Designing a minibinder for a bacterial EndoU nuclease

The target is the EndoU nuclease domain-containing protein of Flavobacterium sediminis.

Target sequence: MGLEKHLDELVEIINKRKNSFLKYSSKFDENFINHLSGDVEIIKPKLSDIWINSKEWLYRGLQGQGGHWLNESLIVRDIIYPSGISKVKDIPPDIPFRARIGVKSLKGKLFPKNEISSMFPRNWSKERIMEEVAFVYENAQKDASLTKRMATNSNFGKIEGECTNGFKILIEIDINGNIMNAYPKL

Starting binder: MTPEEFAEIGMKKIREAGLSKEELIELFEDMYDLLEKIKEKSKDDPKLYKEYEQLLFGVDMLAMKVVE

A model of the two together, with the target as the first chain:
């Protein structure tokens, strides 16, 4: 009796996030998956680097970016959260985490990301991530003041909300409301 | 060639070739790989070292043009 009701509630939750993705799948930017997986981006070199050029790091116009989903293109350099864990395999598989990462280029060279990366749970598929992001996105659409800001605001907007796993996801959107990036808010 | 001339020529060639985002990233990685080799050869050659510095600055300026 109680087990059957509990199972029905879990299935309902799963169906909710799947339906959110079906509704908002077209809102995901074409580069969302690549950024989620980690990519090397062309960046504006820092002025100090230009003036001091010939420093040890020559690749000043390239940087690792994104990388919020652990995959073959990412190297975990250091685990920041949970504290006291030194190996990726020891991170509980169903919680988000924070890590310093490096992104492998197509040639295999490692490009460190400057910022600590907030990572989705190790046991989440790419598809699960997109479903959860769509779920949070849908709920944020019910906030009329946020929707108005997105229509009139600058290059990036930020929205956030709880995913079905109970932690918060921060979503970066463009002026048209397209989902450009997402990561756990830790 | 000045760094400014390198960047202008480079930007023109990039536009004419119609390079994709991925092709641009690969091009930049290749240019920096070459610079790393030139730097190594230049450690005992002050003239070559100066040429290396000018080219590095040119690649940096090209990156700025690409992202603007």
């Amino acid at each position: 009796m109680g087990l059957e009701k509990h199972l029905d509630e879990l299935v309902e939750i799963i169906n909710k996030r799947k339906n959110s993705f079906l509704k908002y799948s077209s809102k995901f930017d074409e580069n969302f998956i690549n950024h989620l997986s980690g990519d090397v981006e062309i960046i504006k070199p820092k002025l100090s680097d230009i003036w001091i050029n010939s420093k040890e790091w020559l690749y000043r116009g390239l940087q690792g970016q994104g990388g919020h989903w652990l995959n073959e293109s990412l190297i975990v350099r250091d685990i920041i959260y949970p504290s006291g864990i030194s190996k990726v395999k020891d991170i509980p598989p169903d919680i988000p985490f924070r890590a310093r990462i490096g992104v492998k280029s197509l040639k295999g060279k490692l490009f460190p990301k400057n910022e600590i990366s907030s990572m989705f749970p190790r046991n989440w598929s790419k598809e699960r991530i997109m479903e959860e992001v769509a779920f949070v996105y849908e709920n944020a659409q019910k906030d009329a003041s946020l929707t108005k800001r997105m229509a009139t605001n600058s290059n990036f907007g930020k929205i956030e909300g709880e995913c079905t796993n109970g932690f918060k996801i921060l979503i970066e959107i463009d002026i048209n409301g397209n989902i450009m990036n997402a990561y756990p808010k830790l | 060639m000045t760094p400014e001339e390198f960047a202008e020529i480079g930007m023109k060639k990039i536009r004419e070739a119609g390079l994709s985002k991925e092709e641009l990233i690969e091009l930049f990685e290749d240019m920096y790989d070459l610079l790393e080799k030139i730097k190594e050869k230049s450690k005992d050659d002050p003239k070559l070292y100066k040429e290396y510095e000018q080219l590095l600055f040119g690649v940096d300026m090209l990156a700025m043009k690409v992202v603007e």

Every structure and effect described here comes from computation rather than measurement, so real binding may differ.

Would the binder edits L24→Q and E29→Y strengthen its grip?

Prediction: No, the grip weakens sharply. Position 24 only grazes target I42 either way. Binder E29 hydrogen-bonds to target S105 and rests against K107 and F111. Tyrosine adds contact with target Y59 and K109 but loses that bond, and binder D33 loses its salt bridge to target K107. Polar pairing may matter more here than bulk. The starting design remains the incumbent, the best so far.

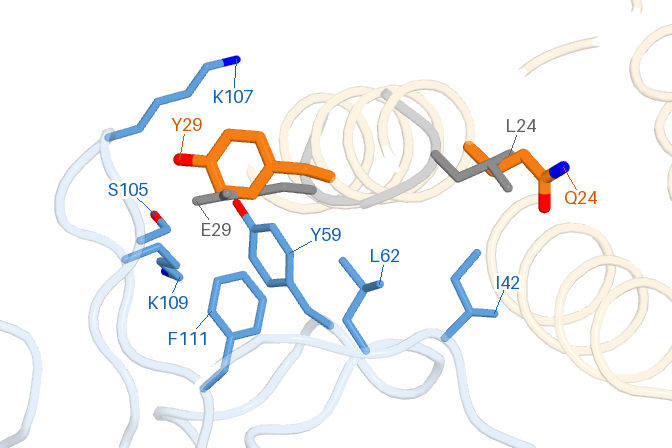
E29→Y and L24→Q near target I42, S105, K107 and F111, with old side chains gray, new ones orange and target residues blue. Each close-up shows one of several predicted models, with close polar atoms joined by dashes; the text counts only contacts that most of the models share.

Are F28→L and E29→D harmful or helpful?

Prediction: Very harmful, apparently, and the variant cannot be placed reliably on the target. In the incumbent, F28 covers the hydrophobic target residues I42 and L62. Both replacements are smaller and may fall short of their partners.

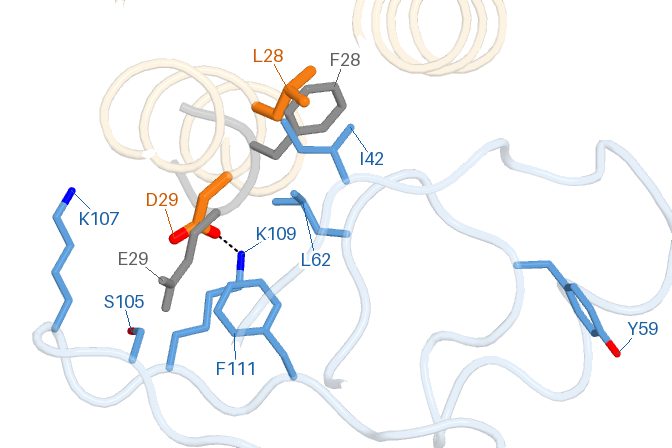
E29→D and F28→L near target I42, L62 and S105.

Can I order L24→Q with K39→R without losing binding?

Prediction: Yes, binding should hold steady, though the incumbent stays. Arginine lies against target L58 as lysine does, and Q24 again just brushes target I42. This tolerance points toward E29→Y as the trouble in the first variant.

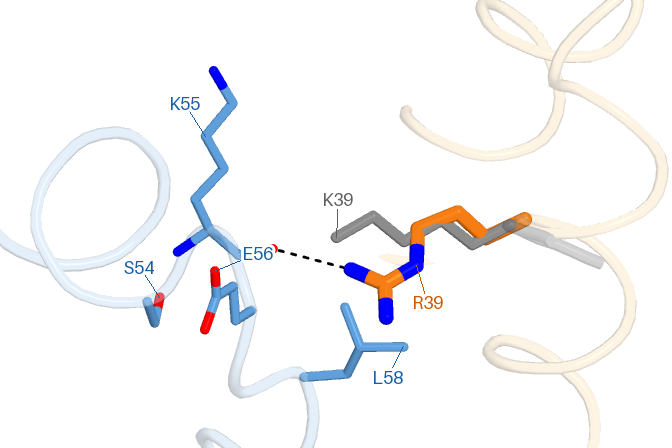
K39→R near target S54, K55 and L58.

How does affinity change with E29→K and L56→I?

Prediction: It falls steeply, and the binding position becomes uncertain. Lysine puts a positive charge beside target K107, inviting repulsion. Isoleucine branches closer to the helix backbone than leucine and may fit less well against target R60. Either could be responsible.

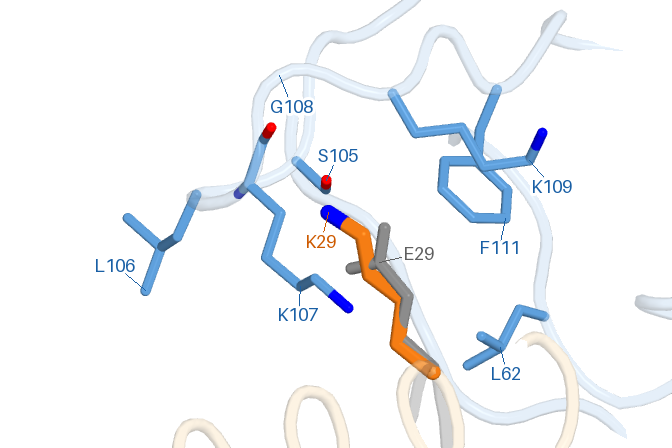
E29→K near target S105, K107 and K109, overlaid on the incumbent's pose.

Should I worry about F28→Y and L56→F, or welcome them?

Prediction: Some worry is fair, as binding worsens. Y28 keeps target I42 and L62, while F56 reaches beyond target R60 to I52 and L58. The added contacts do not explain the decline, though a hydroxyl beside hydrophobic residues may be costly.

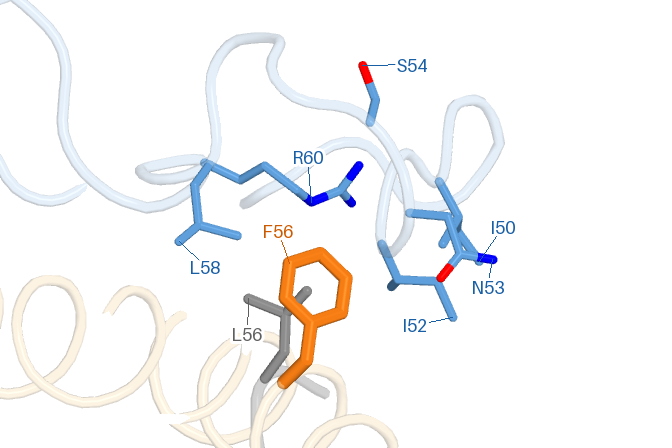
L56→F near target I52, L58 and R60.

Would A63→L and V67→I tighten the binder's hold?

Prediction: No, it loosens greatly, with no dependable binding arrangement. Binder A63 sits against target P45, and V67 against target I42, I43 and K44. This snug stretch may lack room for one or both larger side chains.

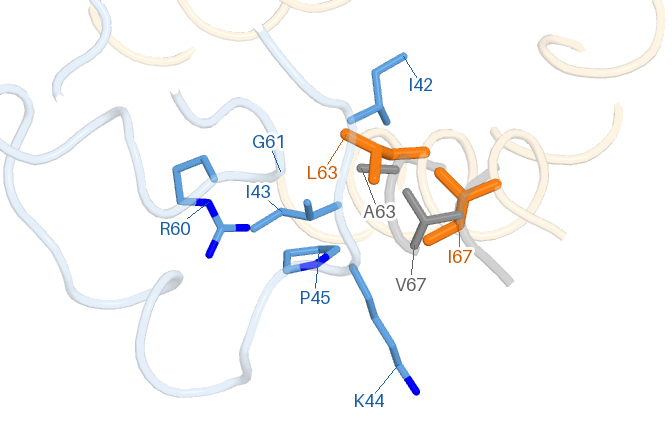
A63→L and V67→I near target I42, K44 and P45.

Do L56→I and D60→I help or harm?

Prediction: They appear to do great harm, leaving the complex ill-defined. Binder D60 touches target P45 and I50 and forms a salt bridge with target R60, which binder L56 also contacts. Isoleucine cannot supply that charge, though the edits' effects cannot be separated.

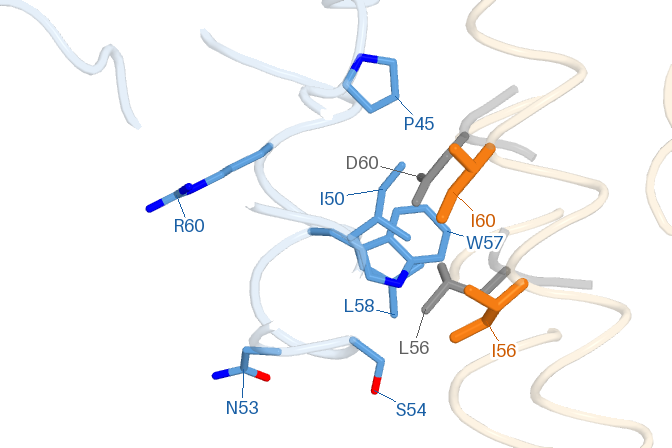
D60→I and L56→I near target P45, I50 and R60.

Will binding hold up if I order E26→L with M64→F?

Prediction: Yes, it should improve. Binder E26 has no stable partner, whereas leucine meets target L106 and K107, plausibly burying more nonpolar surface. F64 keeps methionine's contact with target K44 but not with P45, and binder K39 gains a hydrogen bond to the target backbone at K55. Both edits enter the incumbent.

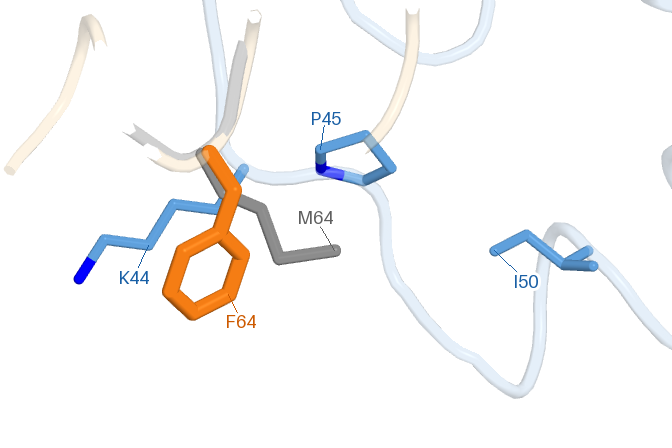
M64→F near target K44, P45 and I50.

What do Y52→F and M61→F do to affinity?

Prediction: Affinity rises. Binder position 52 sheds its hydroxyl and stays against target L58, a suitable neighbor for a nonpolar ring. Position 61 has no lasting target contact before or after, and binder E36 now also leans on target Y59. These small shifts do not clearly explain the gain. Both edits carry forward.

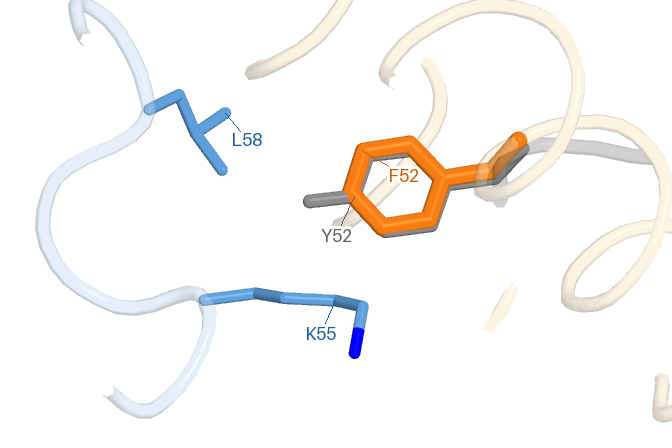
Y52→F near target K55 and L58.

Are Y32→F and L56→I cause for concern or for hope?

Prediction: Concern, since binding drops heavily and no clear pose emerges. Binder Y32 nestles among target L58, Y59, G61 and L62 and hydrogen-bonds to the G61 backbone. Phenylalanine lacks the hydroxyl for that bond, but L56→I, present in other poor variants, could also be responsible.

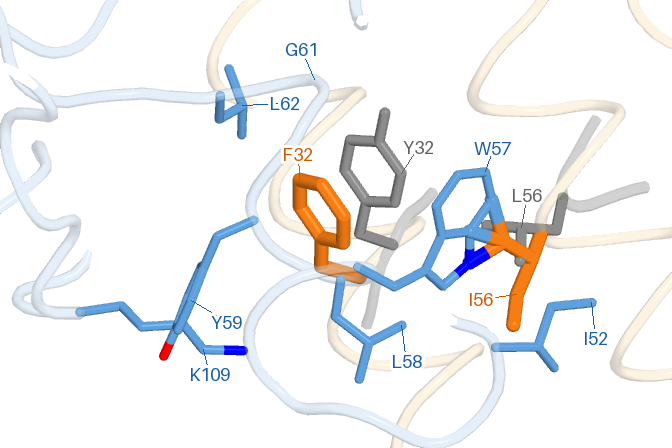
Y32→F and L56→I near target L58, Y59 and G61.

Would L56→Q and D60→W give a firmer grip?

Prediction: No, a far weaker one, with the binder's placement unresolved. Glutamine brings a polar group where leucine meets target L58 and R60. Tryptophan removes the charge that pairs with target R60 and may crowd P45 and I50.

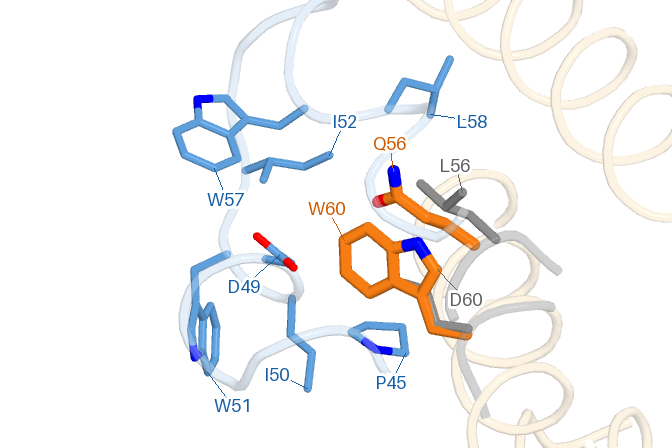
D60→W and L56→Q near target P45, I50 and L58.

Is Y32→W with D60→Q helpful or harmful?

Prediction: Strongly harmful, it seems, and again no convincing complex forms. Tryptophan lacks tyrosine's hydroxyl and may fit poorly beside target G61. Glutamine is polar but neutral, so it cannot replace the salt bridge to target R60.

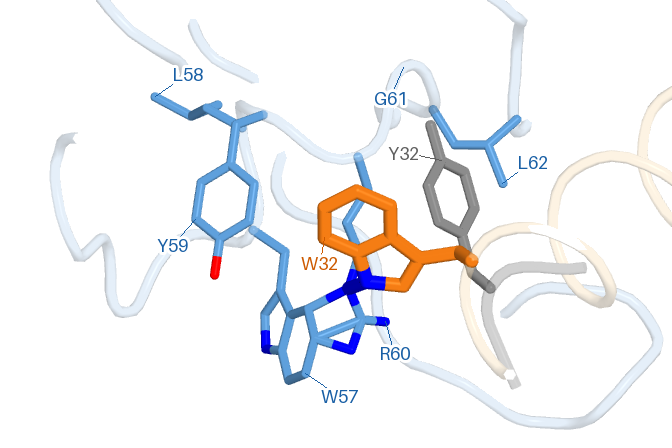
Y32→W near target L58, Y59, G61 and L62.

Can I order I25→V and E53→K and keep binding?

Prediction: Yes, binding should get better. Valine preserves isoleucine's contacts with target V40 and I42. Binder E53 has no consistent partner, but lysine forms a salt bridge with target D49, a plausible source of the gain. Binder Y49 also gains hydrogen bonds to the target backbone at I50 and I52, as does binder K39 at S54. Both edits join the incumbent.

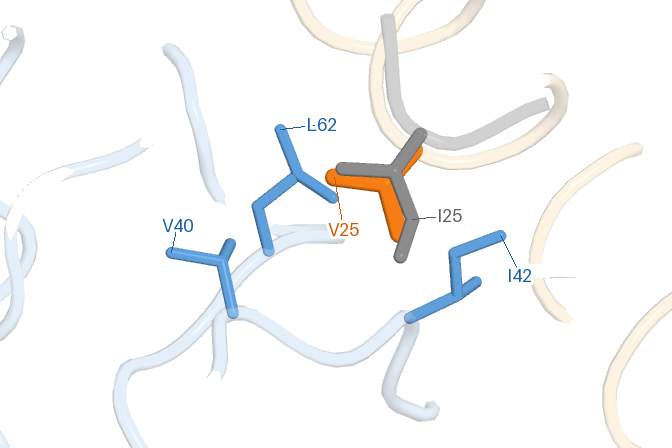
I25→V near target V40, I42 and L62.

How does affinity respond to Y32→N and Y49→L?

Prediction: It falls a long way. N32 hydrogen-bonds to the target backbone at R60 instead of G61 and loses target L58 and L62. L49 gives up tyrosine's backbone bonds and its contact with target I52, and binder K53 parts from target D49. Both sites may need a ring and a hydroxyl together.

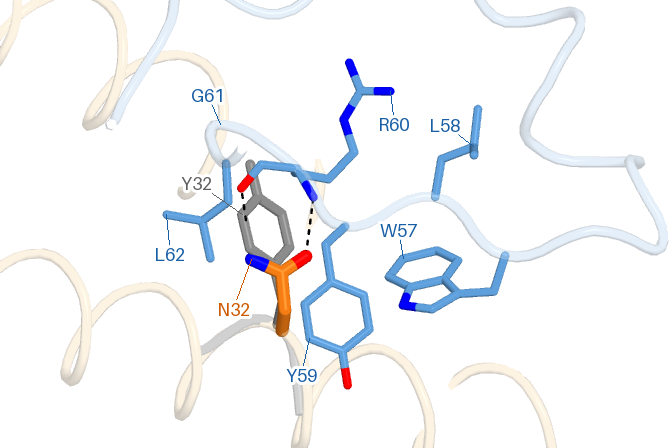
Y32→N near target Y59, R60 and G61.

Should L26→A and E29→S worry me or please me?

Prediction: They should worry you, as binding worsens greatly. Alanine no longer reaches target L106 and K107. Serine loses the bond to target S105 and merely skims Y59 and L62. Both seem too short, and binder Y49 loses its backbone bonds too. The incumbent stands.

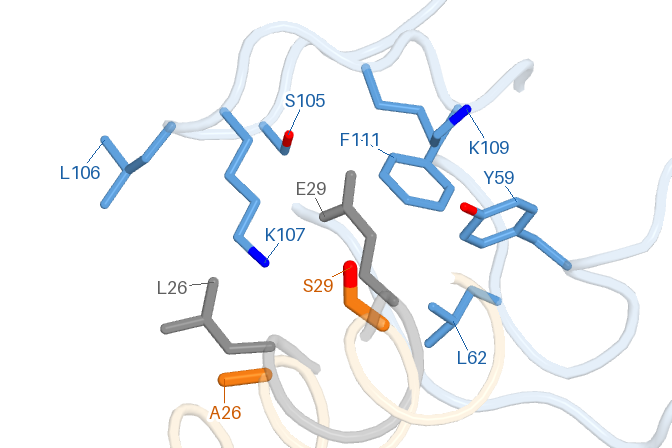
E29→S and L26→A near target S105, L106 and K107.

Would Y32→L and F57→D strengthen binding?

Prediction: No, it weakens severely, and the binder shifts. Of tyrosine's target partners, L32 retains only Y59, while D57 loses phenylalanine's contact with target S48. Binder D33 finds a salt bridge with target K109, but binder V25 leaves target I42. The new contacts apparently cannot replace the old.

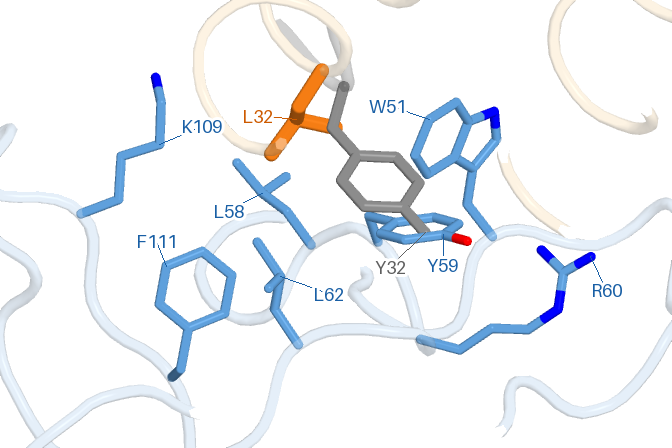
Y32→L near target L58, Y59 and L62.

Are F28→R and E36→R harmful or helpful?

Prediction: Very harmful, apparently, with no trustworthy fit to the target. R28 would bring charge onto the hydrophobic target residues I42 and L62. R36 replaces a glutamate that lies along target L58 and hydrogen-bonds to Y59. Either change could disrupt the interface.

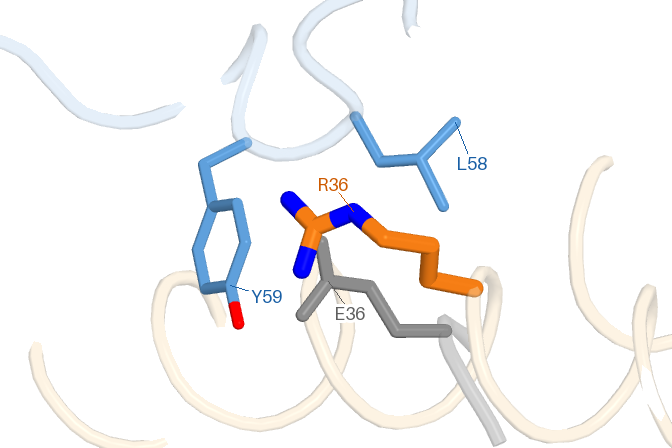
E36→R near target L58 and Y59, overlaid on the incumbent's pose.

The best design overall carries I25→V, E26→L, Y52→F, E53→K, M61→F and M64→F. It is predicted to bind far better than the start, with a confidently modelled interface.

Final binder: MTPEEFAEIGMKKIREAGLSKEELVLLFEDMYDLLEKIKEKSKDDPKLYKEFKQLLFGVDFLAFKVVE

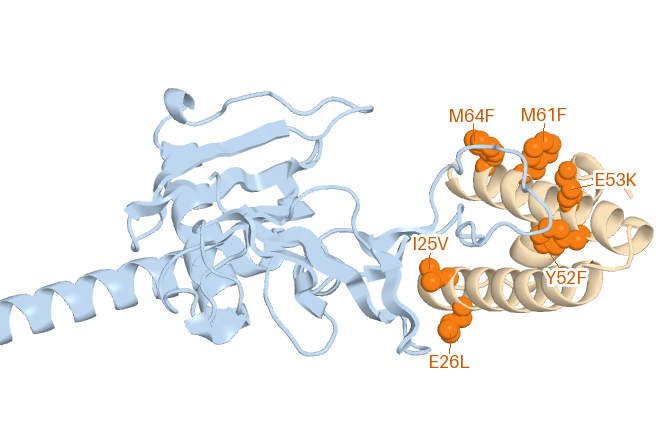
The final complex, with the target pale blue, the binder pale orange and side chains that differ from the start as orange spheres.

Because edits come in pairs, the needs of each position are inferred. On the binder's second helix, the predictions favor hydrophobic V25 and F28 over the target's V40, I42 and L62 patch, and L26 against target L106. They favor Y32, with its ring among target L58, Y59 and L62 and its hydrogen bond to the G61 backbone. Acidic side chains suit the neighboring surface: binder E29 bonds to target S105, D30 and D33 pair with target K107, and E36 bonds to target Y59.

On the third helix, the predictions favor Y49 for bonds to the target backbone, K53 opposite target D49, and aspartate at 60 opposite target R60. Nonpolar F52 and L56 meet target I50 in the final model, F61 and F64 meet target L47, and compact A63 and V67 fit along target I42 to P45.

The predictions argue against replacing binder F28, E29, Y32, L56 or D60, even with similar residues, and against enlarging A63 and V67 together. They favor keeping this core and giving idle positions at its edge a side chain that complements the nearby target surface.